Biochemist: This site mixes acidic side chains with hydrophobic ones and exposed strand backbone. How can a binder cover the greasy parts while satisfying the polar groups? The target is a Lar family restriction alleviation protein from Gammaproteobacteria, possibly just one domain.

Target: MDMPSPCPNCGNIVEFHDMVNHPNEFRTLVCEECHDQIQEENNRGDMVDKFGNRITWKADPDDGLIESSVNSEEIATWCYEDEAEATFLSFMEIWNKAQERAQVAHESI

Starting nanobody: DVQLVESGGGVVQPGGSLRLSCVASGYVSDLDYMGWYRQAPGKEREKVAHIKRSGSISYADSAKGRFTISRDESKNTVYLQMNSLRPEDTAAYYCRAVQNELRQSYWGQGTLVTVSS

Predicted structure:
């Protein structure tokens, strides 16, 4: 090892020149494995909608597509141009409106 | 519902060319994304190229400089021109389309490309 350094995220000892920028933290270096894990975490998430459904999502930056699931069942795929999370949050606004309409239609029967 | 039908696959020698076509039919308004994927035996399916309604195009590293994706909007058709084919390009090639309006993704049945001597 030419310049052994502990990764500040996981503690593993790696070569300093093999370290890469932390995806989210300015001027922080991490090992390549932590970088890849953090980036994967940035391209996925979950939340609970206003009706109690658990919505999970995953983005693939290589093709620019987001896939989302409701209570573990895949229900939607769409494409995005910019930030995956921001695009998902915009989807959540549309999703909530669609659920409100479905709730009203069901109750009107 | 959108149906996708691929065509243009076949057997070619290394260095040869093929042009794949994918015709979309059914409710085809607002296809925001069309792309080509491939799956070789024993491997996971991978993206080859995509074209978005915005005109944005992206290629996998393995396809850059050899493959060209294009779209004929009047025919709801996407093409993949494959040049300088190699044995490792042998796979089933699948078309995918995405409608943002409906939040739906569709796949074709695939067309087989074999590159061998």
């Amino acid at each position: 090892m030419d310049m052994p350094s502990p990764c500040p995220n996981c503690g593993n000892i790696v070569e300093f020149h093999d370290m890469v920028n932390h995806p989210n933290e300015f001027r922080t270096l991490v090992c390549e494995e932590c970088h890849d894990q953090i980036q994967e975490e940035n391209n996925r998430g979950d939340m609970v909608d206003k009706f109690g459904n658990r919505i999970t999502w995953k983005a693939d930056p290589d093709d620019g597509l987001i896939e989302s699931s409701v209570n573990s069942e895949e229900i939607a795929t769409w494409c995005y141009e910019d930030e995956a999370e921001a695009t998902f949050l915009s989807f959540m606004e549309i999703w909530n409106k669609a659920q409100e309409r479905a709730q009203v239609a069901h109750e009107s029967i | 519902d959108v149906q996708l039908v691929e065509s243009g696959g076949g057997v070619v020698q290394p260095g040869g060319s093929l042009r794949l076509s994918c015709v979309a039919s059914g409710y085809v308004s607002d296809l925001d994304y069309m792309g080509w994927y491939r799956q070789a035996p024993g491997k996971e399916r991978e993206k080859v190229a995509h074209i978005k309604r915005s005109g944005s195009i992206s290629y996998a590293d393995s396809a850059k400089g050899r493959f060209t994706i294009s779209r004929d909007e009047s025919k709801n058709t996407v093409y993949l021109q494959m040049n300088s084919l190699r044995p490792e390009d042998t796979a089933a090639y699948y078309c995918r389309a995405v409608q943002n309006e409906l939040r739906q993704s569709y796949w074709g049945q695939g067309t087989l490309v074999t590159v061998s001597s």

Structural biologist: Every structure and change in binding here is a computed prediction, unconfirmed by measurement. Residues are numbered sequentially along each chain, not by an antibody scheme.

Biochemist: What does Tyr33Glu do in the nanobody's CDR1?

Structural biologist: It is predicted to impair binding severely. Tyrosine rests against the target's Asp63, Leu65 and Cys79, whereas the glutamate variant has no reliable placement. Trading a ring for a negative charge near an aspartate is a plausible cause.

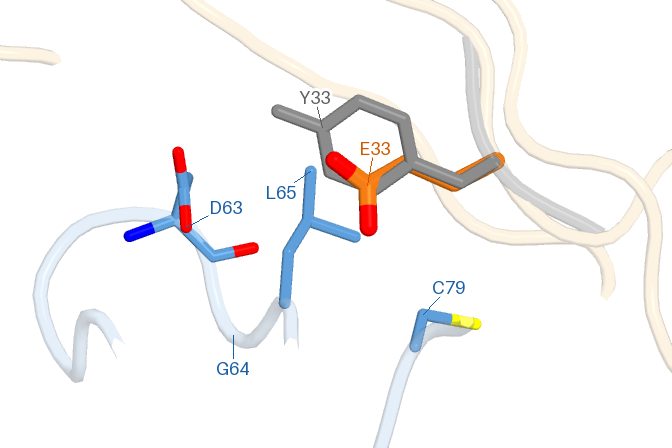
Tyr33Glu overlaid on the earlier pose near target Asp63, Leu65 and Cys79, with the old side chain gray, the new orange and the target blue. Here and below, any dashes link polar atoms that lie close in one sampled model; the text goes by what most predictions agree on, which may be fewer bonds.

Biochemist: And Ser58Asn in CDR2 with Arg103Val in CDR3?

Structural biologist: The modelled interface deteriorates. Either residue at 58 only grazes target Asp62. Valine keeps arginine's contacts with target Ala76, Trp78 and Phe91 and adds Ile94, but the backbone hydrogen bond to Thr77 disappears. Several other contacts go too, perhaps outweighing a new salt bridge from binder Lys47 to Asp63. The starting design remains the current lead.

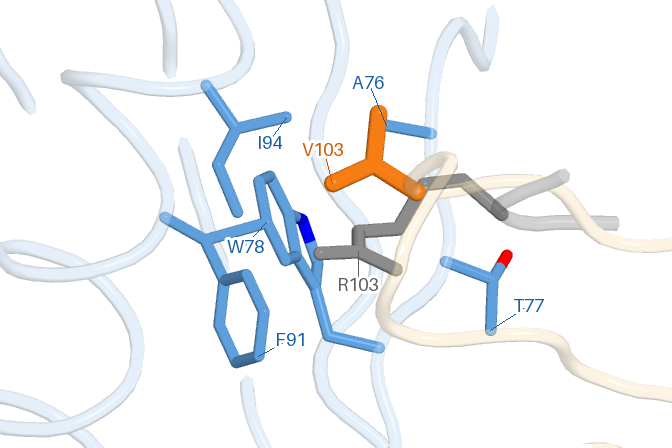
Arg103Val beside target Ala76, Thr77, Trp78, Phe91 and Ile94.

Biochemist: What about Val98Thr with Arg103Phe, both in CDR3?

Structural biologist: This pair is predicted to improve binding and becomes the current lead. Phenylalanine reaches target Ile94 while preserving the other contacts at 103, including the backbone bond. An aromatic ring plausibly suits this hydrophobic patch between strand and helix. Threonine only brushes the target, where valine lay against Leu65, Thr77 and Trp78. This round cannot separate their effects.

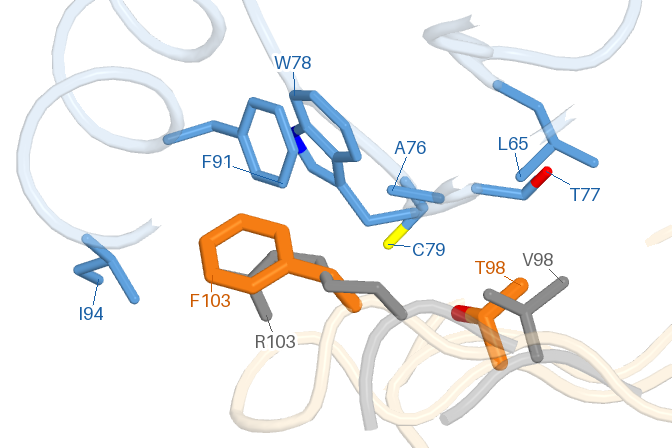
Arg103Phe and Val98Thr among target Leu65, Thr77, Trp78, Phe91 and Ile94.

Biochemist: How do Val28Ile and Tyr33Trp fare in CDR1?

Structural biologist: The modelled interface improves, and both are carried forward. Neither residue at 28 makes lasting target contact. Tryptophan retains tyrosine's packing against target Leu65 and Cys79 and adds a hydrogen bond to the Asp63 backbone, although binder Ser54 loses one to Glu81. The indole, offering both a broad face and a donor, is the likelier contributor, but it is not isolated.

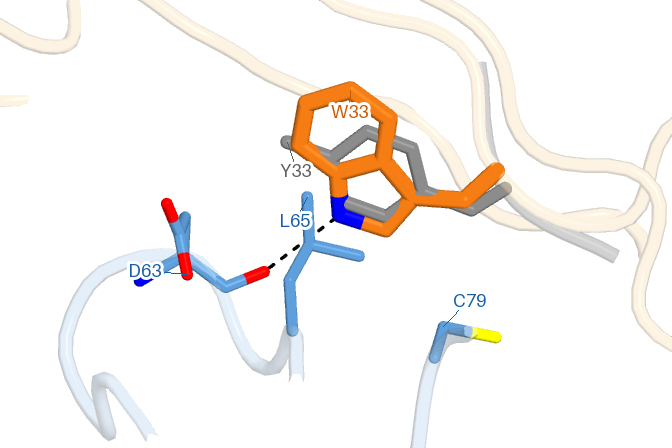
Tyr33Trp beside target Asp63, Leu65 and Cys79.

Biochemist: What happens with Ser105Asn in CDR3?

Structural biologist: It is predicted to impair binding greatly. Asparagine touches target Thr77 as serine does, but binder Phe103 loses its backbone bond there, and binder Arg96 and Thr98 leave Leu65. The larger side chain may unsettle the loop.

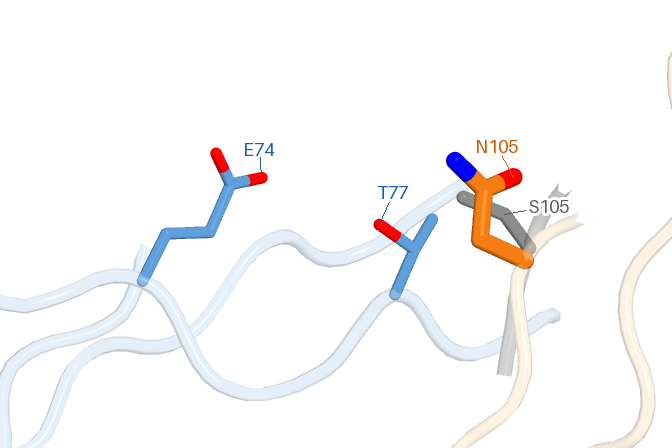
Ser105Asn near target Glu74 and Thr77.

Biochemist: And reverting position 98 with Thr98Val?

Structural biologist: The modelled interface improves, giving a new current lead. Threonine lies against target Leu65 alone; valine also covers Thr77 and Trp78, and binder Phe103 regains contact with Ala76. A methyl probably suits this largely nonpolar spot better than a hydroxyl. That also suggests Arg103Phe drove the earlier pair's gain.

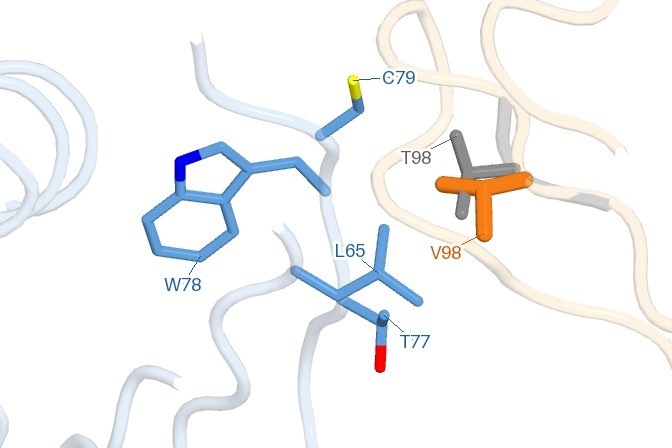
Thr98Val among target Leu65, Thr77, Trp78 and Cys79.

Biochemist: With valine restored, what does Ser105Asn do?

Structural biologist: It is again predicted to impair binding, though less heavily. Asparagine keeps serine's contact with target Thr77 and even adds a hydrogen bond, so the contacts do not explain the setback. Serine stays.

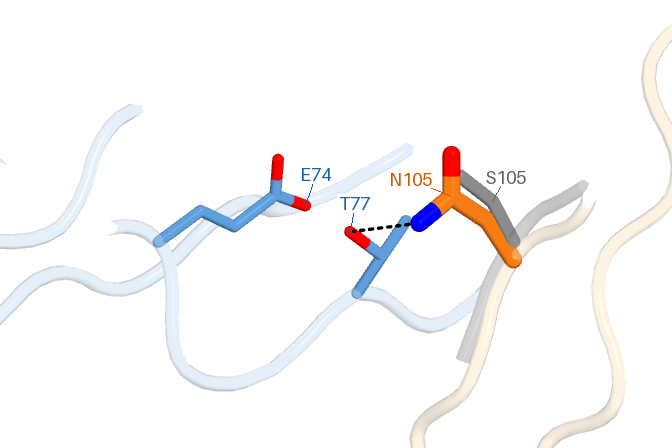
Ser105Asn in the Val98 background, near target Glu74 and Thr77.

Biochemist: What about a nonpolar residue there, Ser105Leu?

Structural biologist: The modelled interface deteriorates sharply. Leucine still meets target Thr77, but binder Arg96 comes away from Leu65, and new contacts elsewhere with Asp63 and Glu81 do not compensate. Extra bulk at 105 may shift how the binder sits.

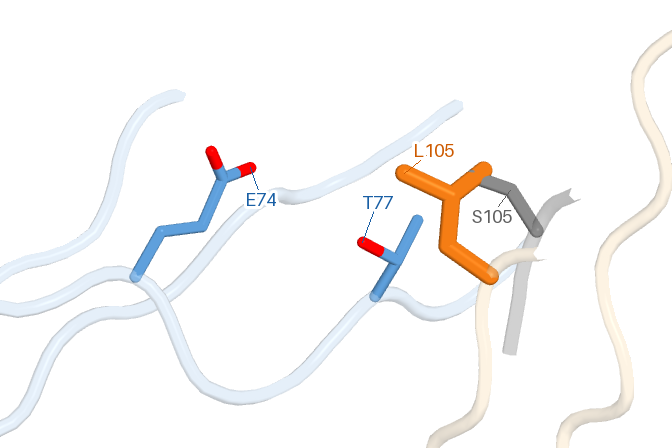
Ser105Leu near target Glu74 and Thr77.

Biochemist: How about Arg96Lys with Phe103Met in CDR3?

Structural biologist: Together they are predicted to impair binding substantially. Arginine lies against target Leu65 and forms a salt bridge with Glu67; lysine keeps the charge but scarcely reaches either. Methionine holds phenylalanine's contacts except Ile94. Either loss could matter, and the current lead stands.

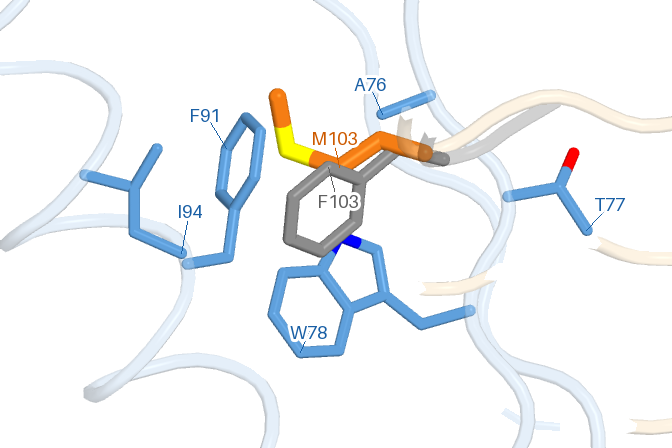
Phe103Met beside target Ala76, Trp78, Phe91 and Ile94.

Biochemist: And Phe103Leu with Ser105Gly?

Structural biologist: The modelled interface deteriorates markedly. Leucine also misses target Ile94, while glycine gives up most of serine's contact with Thr77 and may loosen the backbone. Reduced packing is a plausible cause, though the blame cannot be divided.

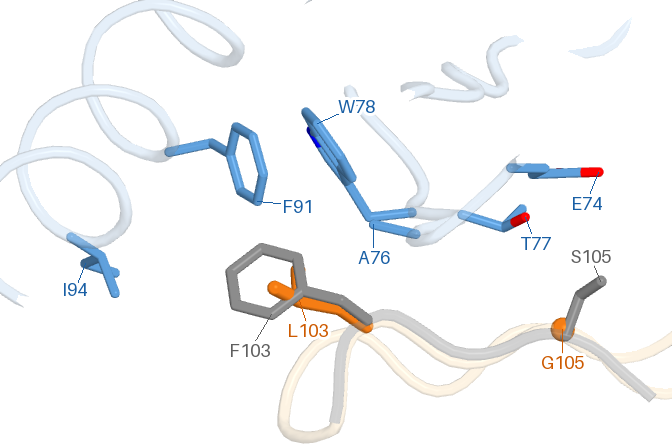
Phe103Leu and Ser105Gly near target Thr77, Trp78, Phe91 and Ile94.

Biochemist: What does Gln99Asn do in CDR3?

Structural biologist: Predicted binding is essentially unchanged. Both amides merely skim target Thr77, so shortening the side chain probably costs little. The current lead keeps glutamine.

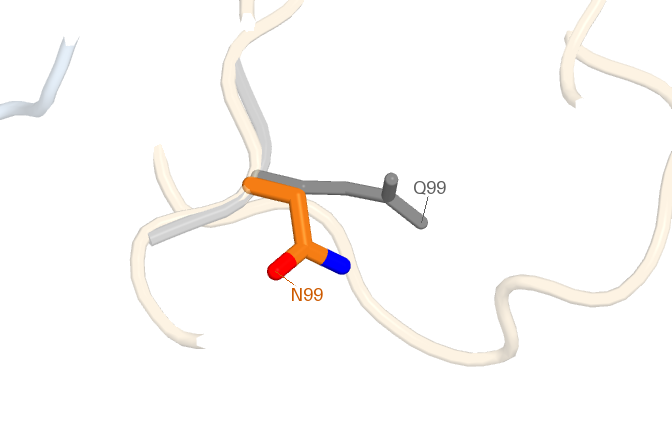
Gln99Asn, with no target residue close enough to be drawn.

Biochemist: What about Asp32Glu in CDR1 with Phe103Val?

Structural biologist: They are predicted to impair binding strongly. Glutamate presses against target Cys79, which aspartate hardly reaches, but brings negative charge close to Glu81. Valine keeps the backbone bond this time but lacks phenylalanine's Ile94 contact, and binder Arg96 leaves Leu65. Repulsion and poorer packing may both contribute.

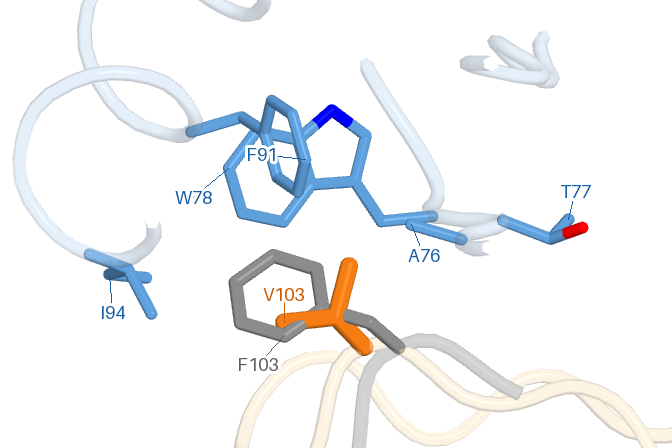
Phe103Val beside target Ala76, Trp78, Phe91 and Ile94.

Biochemist: And Trp33Tyr with Gln104Arg in CDR3?

Structural biologist: The modelled interface holds about level, so the current lead is retained. Tyrosine exchanges tryptophan's hydrogen bond to target Asp63 for packing and still covers Leu65 and Cys79. Arginine keeps glutamine's bond to Thr77, which needs only backbone atoms. Either ring may serve at 33, unless the two mutations offset each other.

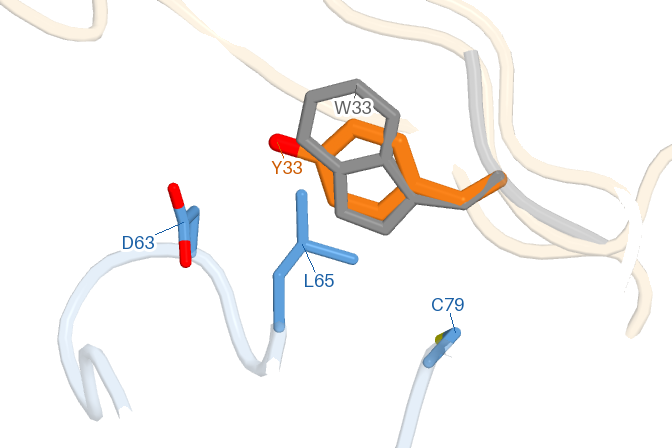
Trp33Tyr beside target Asp63, Leu65 and Cys79.

Biochemist: How do Arg96Tyr and Asn100Leu fare in CDR3?

Structural biologist: They are predicted to impair binding drastically. No dependable pose emerges, so new contacts are unknown. Tyrosine cannot reproduce arginine's salt bridge to target Glu67. Asparagine nestles against Trp78 and Cys79 and hydrogen-bonds to the latter's backbone, which leucine's side chain cannot do. Either polar anchor might be important, and both stay.

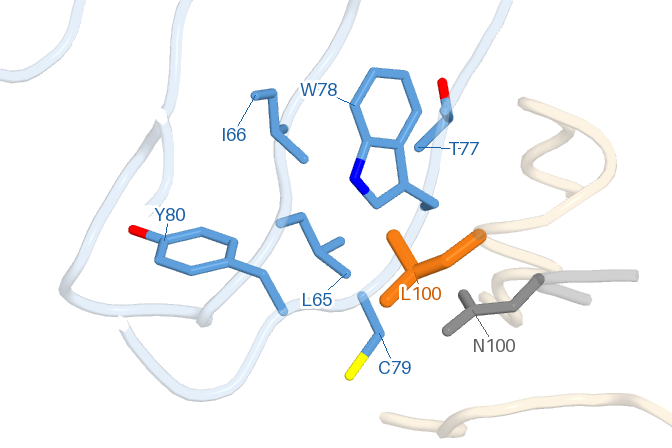
Asn100Leu overlaid on the earlier pose near target Trp78, Cys79 and Tyr80.

Biochemist: What happens with Lys52Leu in CDR2?

Structural biologist: The modelled interface barely changes in quality. Lysine touches target Cys79, hydrogen-bonds to the Tyr80 backbone and pairs with Glu81; leucine simply leans on Glu81. Those polar bonds may be worth little once the cost of shedding water is paid. Lysine stays.

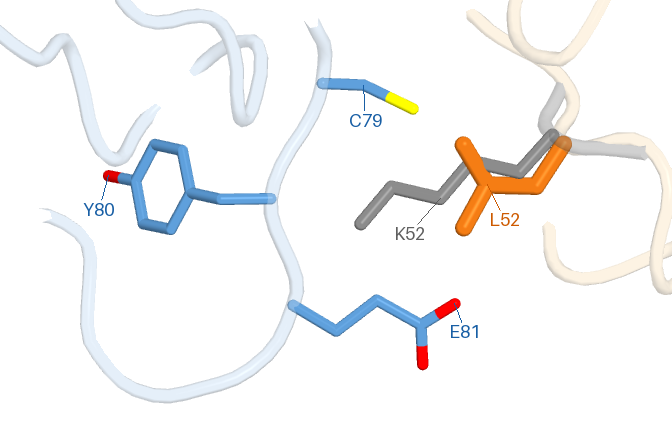
Lys52Leu beside target Cys79, Tyr80 and Glu81.

Biochemist: And Trp33Leu with Ser105Gln?

Structural biologist: The modelled interface deteriorates badly. Leucine retains only target Cys79, losing tryptophan's Leu65 contact and Asp63 hydrogen bond. Glutamine still touches Thr77, but binder Lys47, Lys52 and Arg96 each shed a contact. Losing the ring and enlarging 105 could both be responsible.

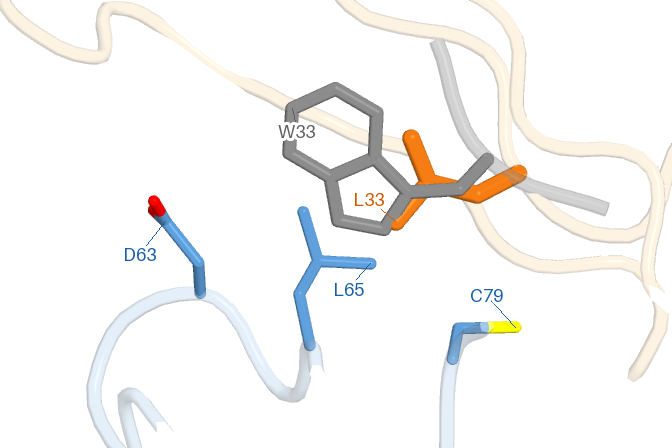
Trp33Leu beside target Asp63, Leu65 and Cys79.

Biochemist: Which design comes out best overall?

Structural biologist: The one carrying Val28Ile, Tyr33Trp and Arg103Phe, with Val98 restored. It is predicted to bind far better than the start, with moderate confidence in the modelled interface.

Final nanobody: DVQLVESGGGVVQPGGSLRLSCVASGYISDLDWMGWYRQAPGKEREKVAHIKRSGSISYADSAKGRFTISRDESKNTVYLQMNSLRPEDTAAYYCRAVQNELFQSYWGQGTLVTVSS

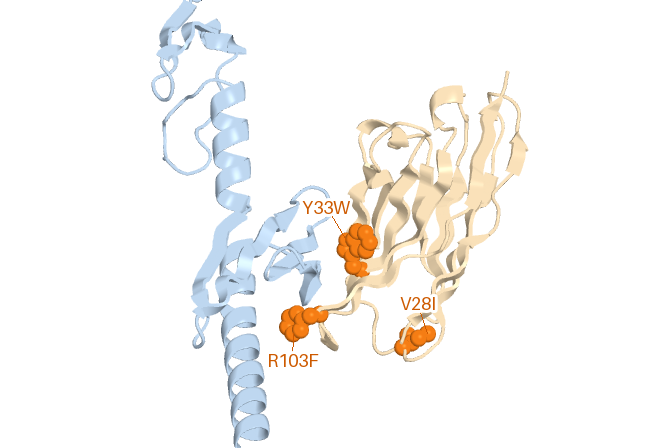
The final complex, with the target pale blue, the binder pale orange and the side chains at 28, 33 and 103 as orange spheres.

Biochemist: So what does this target want from a binder?

Structural biologist: The predictions favor hydrophobic packing framed by polar anchors. That means phenylalanine at binder position 103 against target Ala76, Trp78, Phe91 and Ile94, valine at 98, and an aromatic ring at 33 over Leu65 and Cys79. The backbone at 103 and 104 pairs with target Thr77, with a small serine alongside at 105.

Binder Arg96 bridges to Glu67 and Asn100 bonds to the Cys79 backbone, although neither is changed alone. Binder Tyr37, Lys47 and His50 meet the loop bearing Asp62 and Asp63, but their importance is untested. Positions 52 and 99 appear more forgiving.

The predictions argue against glutamate at 33, threonine at 98 and larger residues at 105. Less certainly, because the evidence comes from paired mutations, they disfavor aliphatic replacements for either ring, glycine at 105 and negative charge reaching toward target Glu81.